Biochemist: What is the target, and where does the binder sit?

Structural biologist: It is release factor glutamine methyltransferase from Alphaproteobacteria, possibly one domain of it. The site spans helices, strands and loops, mixing hydrophobic and charged side chains.

Biochemist: The target sequence is: MNMTEDTQRLRSLRQRAIARLVEAGINEAARDVDVLLEESLGLSALDFLLEPDQVVSQPCAEEFGRLLDRRLQREPVSQILGQRDFWSLRFKVTRDCLTPRPDSETLIEAALEALPDKTAPLDVIDFGTGSGCLLLSFLSEFPNARGTAVDLSRQALTIARENAQNLGYVERCHFLQSDWDAALPTDRRFDVVLCNPPYIGLHEAADLESDVREYEPHMALFAEEEGLREYRRLTEIIPRRIKPGGQVFLEIGHLQGAAVSELFAQTSAQNIRVLPDLAGRDRCVTFHF

The starting minibinder, 63 residues long, is: MSERFMEELSQRHARARRRLVNASPEESERLIAQHKRDVRAFAEANGVDDATRAFVEDLLDGL

Computed backbone of the complex, before any changes:
Amino acid sequence: MNMTEDTQRLRSLRQRAIARLVEAGINEAARDVDVLLEESLGLSALDFLLEPDQVVSQPCAEEFGRLLDRRLQREPVSQILGQRDFWSLRFKVTRDCLTPRPDSETLIEAALEALPDKTAPLDVIDFGTGSGCLLLSFLSEFPNARGTAVDLSRQALTIARENAQNLGYVERCHFLQSDWDAALPTDRRFDVVLCNPPYIGLHEAADLESDVREYEPHMALFAEEEGLREYRRLTEIIPRRIKPGGQVFLEIGHLQGAAVSELFAQTSAQNIRVLPDLAGRDRCVTFHF
Amino acid sequence: MSERFMEELSQRHARARRRLVNASPEESERLIAQHKRDVRAFAEANGVDDATRAFVEDLLDGL
């Protein structure tokens, strides 16, 4: 097969790529191939139906081949592309931050339900912001809100700032390297707290998909005390950082609802609720002060 | 059908495909069902003709 002198049809390139991923045991091979083709070739999603026999140039086929080789090594598609869609927005992602998952959109849905006045000039903090996906998605729904993105990782904050710039929200954001609230001014308080802390217990490590275990930052995944340590810390932090009547949206593992609710019941938190994600699994604990 | 409809359809469908990447089987099933409902409602709201409706269904069947 002479790739440098032959033209390739999109249909043929696609079919061969799918066959390679299937043979490698990758589930949903067609889905992965289609996303890699769209991004590497600049195609519209409709081109597979409208122009399946279009010619793919040698340089485009070579670039697609390099991306496909990375997928064959089990690198997640989001990491290969350096980006991920979340809440209808596109975020840059790297190995230095947790890749946004659809499950975390539950926090934004909960916020929309709890805060029906989208014009309110809310002051929001995102503890452990990572790529900025929670905060920036919130800002896309609340145009008068301002946000503070906190993370211990300087590398994650670089990504979050780039995402804020790319989405046009950077002027409404403040980025702060901090161990939770340690670097905040003593009297700083917020209307809304968003937080997706690390909550996977070390005993659960073997249950993770190899893509996640090998390509996601472990600091963003794992927590001591069977996944509860960071929630215990937050029971001391959140009360001194929330304004009266302020709302809190906290992501949890699907078996942690009762334990996390009990931790916050020891504070002055009111109306503690556990909300499910799209799959019907417990995902978010909400409460107000 | 208008170029605006086809462009928006393309963007919606591309976003749906990207959201399915790394989704669990249960998440995928619900995301697909949600996307099909949303696209069908979008087509209905735009009063698309029978040929465009058939194209939309063919597109969704490939998801």

Structural biologist: All structures and binding outcomes here are computed predictions, not measurements.

Biochemist: What do the binder replacements F55I and D58E do?

Structural biologist: In the binder's third helix, F55 rests on target L46, L49 and L50, while D58 grazes L49. The modelled interaction gets stronger, and this variant becomes the template, the design we build on. E58 lies against target L49, probably through its longer reach, while I55 only brushes the leucines. Binder R17 also gains a salt bridge to target D34. Neither replacement can be credited alone.

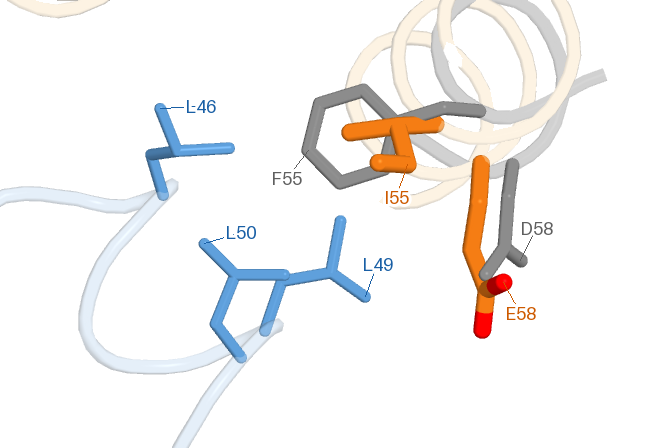
F55I and D58E beside target L46, L49 and L50, with old side chains gray, new ones orange and target residues blue. Only one of the repeated predictions is pictured each time, with dashes for its possible hydrogen bonds; the discussion ignores those that don't recur across predictions.

Biochemist: What about S10H with R18N?

Structural biologist: In the first helix, S10 hydrogen-bonds to target S44, and R18 forms a salt bridge with target D85 beside R90. The pair is predicted to weaken binding. The binder has no reliable placement, so disruption of those polar contacts is only a guess.

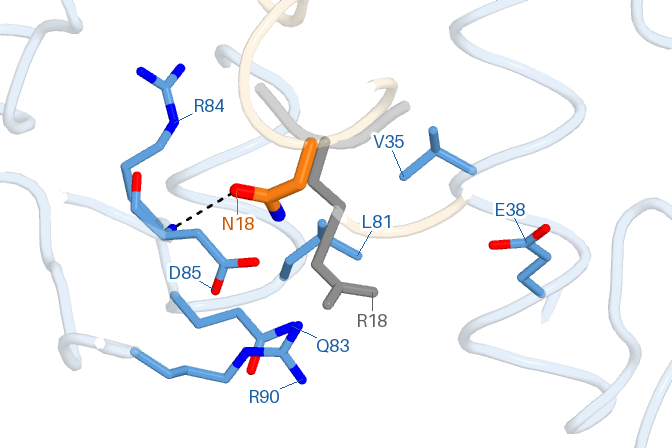
R18N near target E38, D85 and R90.

Biochemist: And A14N, V21W and S28Y?

Structural biologist: A14 skims target E38, and S28 hydrogen-bonds to target R31. Loop residue V21 nestles against target V35 and V77, with a backbone hydrogen bond to R84. This variant comes out far behind in the prediction, without a dependable bound arrangement. Tryptophan may be too large for the valine's space.

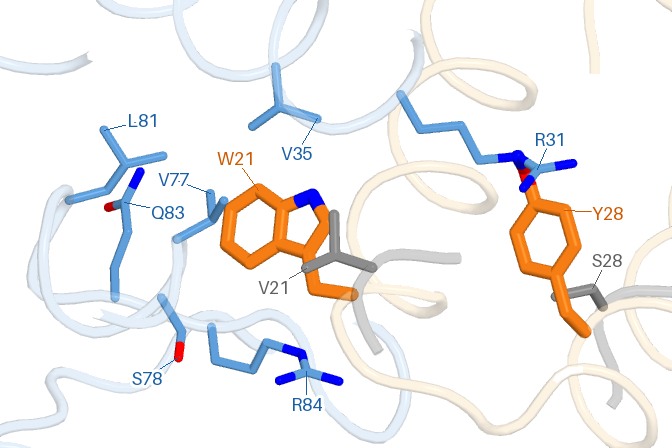
V21W and S28Y among target R31, V35, V77 and R84.

Biochemist: How do R18H and S24L fare?

Structural biologist: R18 pairs with target D85, while loop residue S24 has no lasting partner. Predicted binding is about unchanged, so the template stays. H18 rests against target D85 without the salt bridge, suggesting that this charge pair is dispensable.

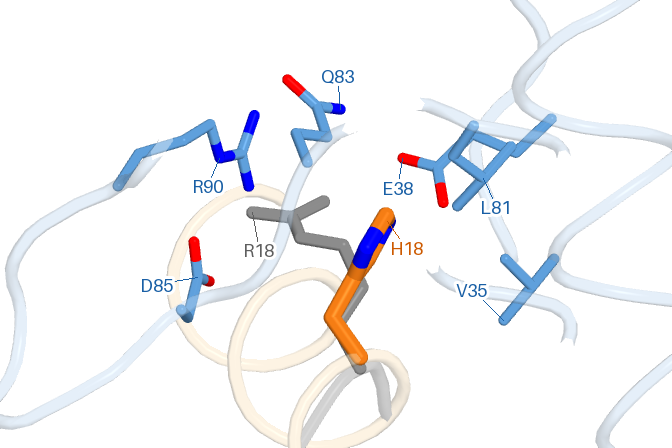
R18H beside target D85 and R90.

Biochemist: What happens with R19H, S24V and E58W?

Structural biologist: R19 forms a salt bridge with target E105, S24 is free of steady contacts, and E58 leans on target L49. The modelled interaction gets much weaker, and the binder's position is uncertain. Losing the bridge or crowding the leucine could contribute.

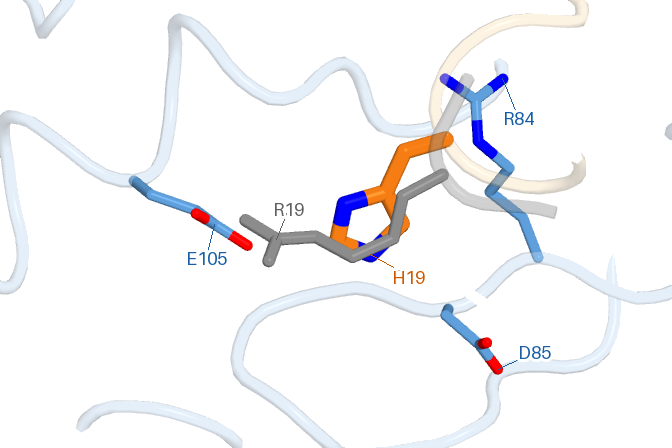
R19H near target R84, D85 and E105.

Biochemist: And L20W with S28Q?

Structural biologist: Both original residues meet target R31, L20 by packing and S28 by a hydrogen bond. The replacements are predicted to diminish binding. Q28 keeps the hydrogen bond, but W20 hardly reaches the arginine. Leucine may fit its hydrocarbon stem better, and new polar contacts elsewhere apparently do not compensate.

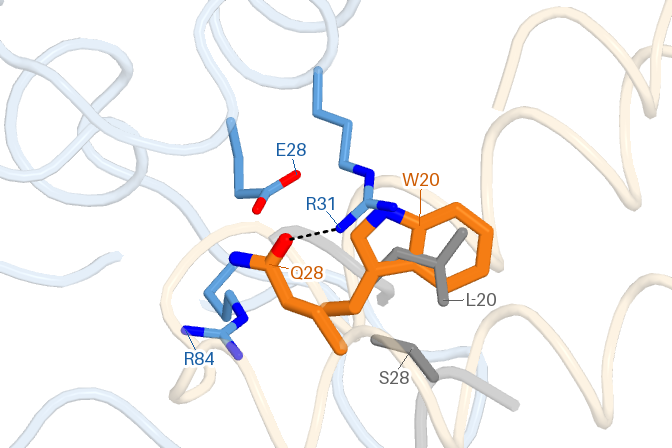
L20W and S28Q around target E28, R31 and R84.

Biochemist: What of V21Y, S24Y and I32D?

Structural biologist: V21 sits against target V35 and V77, S24 lacks a regular contact, and I32 brushes target R31. Predicted binding weakens sharply, with no trustworthy placement. An aromatic ring at binder position 21 is again a suspect, though never changed alone.

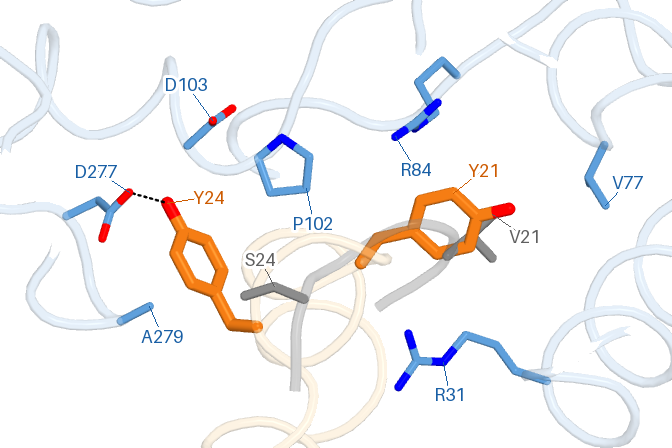
V21Y and S24Y near target V77, R84 and P102.

Biochemist: How about E27Q and E58D?

Structural biologist: E27, in the second helix, lies near the like charges of target D103 and D277, and E58 touches target L49. The variant comes out about level in the prediction and is not kept. Q27 hydrogen-bonds to target D103, and D58 still reaches target L49. Any repulsion relieved seems to matter little.

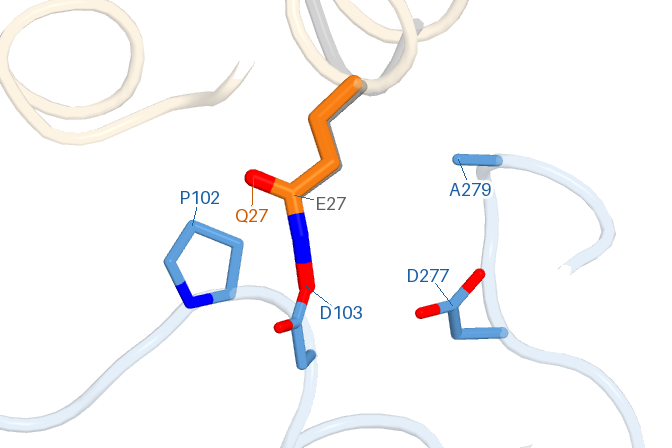
E27Q beside target D103 and D277.

Biochemist: And M6Q, R18K and L20A?

Structural biologist: M6 contacts target L46, R18 bridges to target D85, and L20 lies along target R31. The modelled interaction gets weaker. Q6 keeps its contact, but K18 loses the bridge while staying near positive target R90, and A20 scarcely meets R31. Since R18H tolerates losing that bridge, the lost leucine packing or uncompensated repulsion seems likelier to matter.

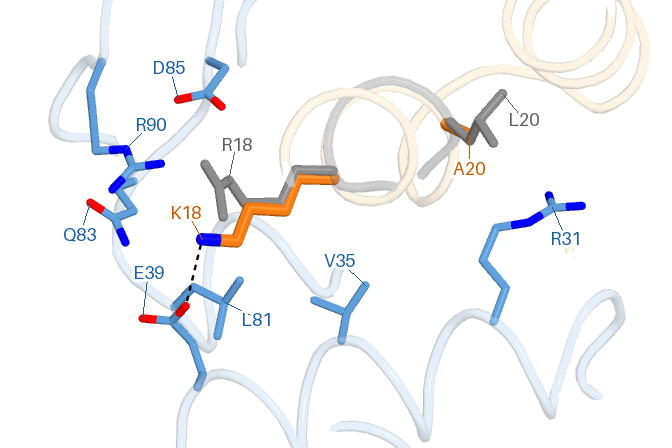
R18K and L20A among target R31, D85 and R90.

Biochemist: What do M6R and R17M do?

Structural biologist: M6 rests on target L46, while R17 touches target A45 and forms salt bridges with D34 and E38. Together they are predicted to strengthen binding, giving a new template. R6 keeps target L46, adds L50 and pairs with D47, while M17 settles against target R31. Arginine's long stem and charged tip plausibly suit leucines bordered by an acid, but either replacement could drive the gain.

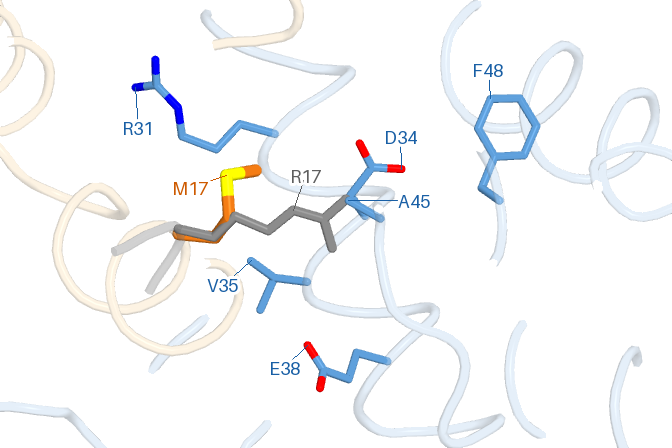
R17M near target R31, D34, E38 and A45.

Biochemist: What about E27R, L59V and L63G?

Structural biologist: E27 now hydrogen-bonds to the backbone of target D103, L59 covers target A45, L46 and L49, and terminal L63 grazes target R31. This variant falls far behind in the prediction, with no credible docked structure. Shortening binder L59 might loosen the hydrophobic packing, though the cause is unresolved.

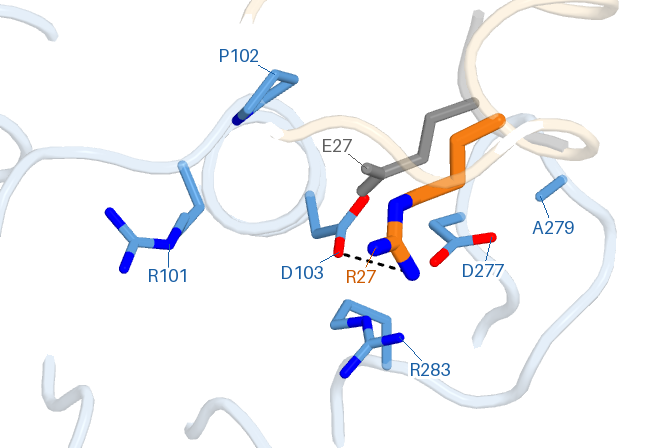
E27R near target R101, D103 and D277.

Biochemist: And M17I with E26H?

Structural biologist: M17 leans on target R31, and E26 lightly touches target A279 and R281. The modelled interaction holds roughly steady, leaving the template in place. I17 adds target V35, while H26 packs against target A279 and hydrogen-bonds to R281. These extra contacts bring no evident benefit.

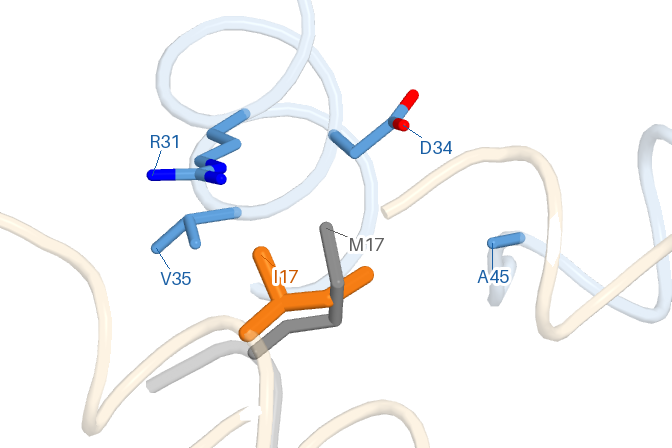
M17I beside target R31 and V35.

Biochemist: How do N22G, A23Q and L31M fare?

Structural biologist: In the loop, N22 makes a backbone hydrogen bond to target R101, and A23 skims target R84. In the second helix, L31 contacts target P102 and L278. The combination is predicted to boost binding and becomes the template. Q23 and M31 both meet target P102, while G22 only brushes R101. Binder R15 and R18 gain hydrogen bonds to target W87 and R84, respectively. Glycine's flexibility may let the loop settle differently, although its effect is not isolated.

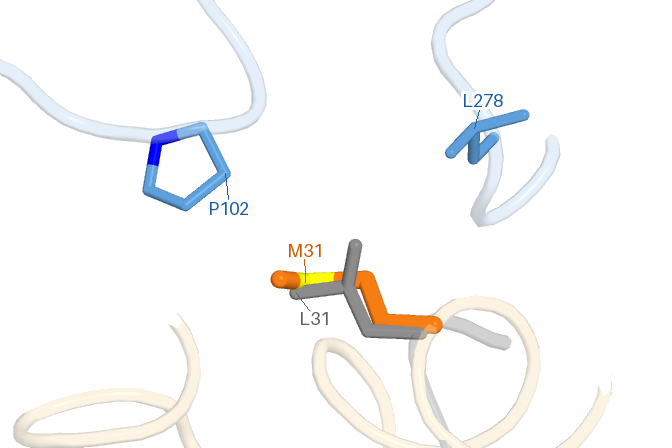
L31M beside target P102 and L278.

Biochemist: What happens with G22W, E26L and M31F?

Structural biologist: G22 and E26 make glancing contacts with target R101 and A279, respectively, and M31 rests on target P102. The modelled interaction gets much weaker. W22 spreads over target P76, V77, S78 and R84, and L26 meets target A279, but F31 has no stable partner. The hydrogen bonds just gained by binder R15 and R18 disappear, suggesting that added bulk displaces neighboring contacts.

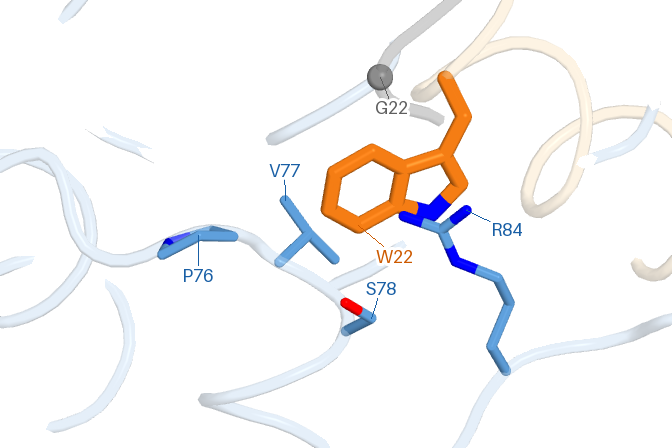
G22W against target P76, V77, S78 and R84.

Biochemist: Which design ranks highest overall?

Structural biologist: The template carrying M6R, R17M, N22G, A23Q, L31M, F55I and D58E. It comes out far ahead of the start in the prediction, with a confidently modelled interface.

Its sequence is: MSERFREELSQRHARAMRRLVGQSPEESERMIAQHKRDVRAFAEANGVDDATRAIVEELLDGL

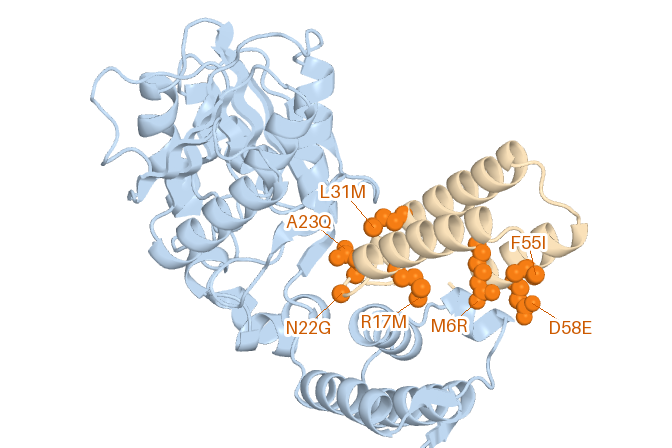
The whole final complex, with the target pale blue, the binder pale orange and side chains that differ from the start as orange spheres.

Biochemist: So what does this target want from a binder?

Structural biologist: The predictions favor covering the target's A45, L46, L49 and L50 patch with the binder's aliphatic L9, I55 and L59, flanked by E58 and by R6, which also reaches target D47. Centrally, they favor hydrophobic residues at binder positions 17 and 20 against target R31, and compact V21 against target V35 and V77. Flexible binder G22 goes with Q23 and M31 on target P102, while binder R15, R19 and E27 complement the charges of target D85, E105 and R101, respectively.

Because the replacements come in groups, rules for single positions remain inferences. Still, the predictions argue against aromatic bulk at binder positions 20 to 22, shortening L20 or L59, and adding contacts at the expense of the hydrogen bonds around target R84 and W87.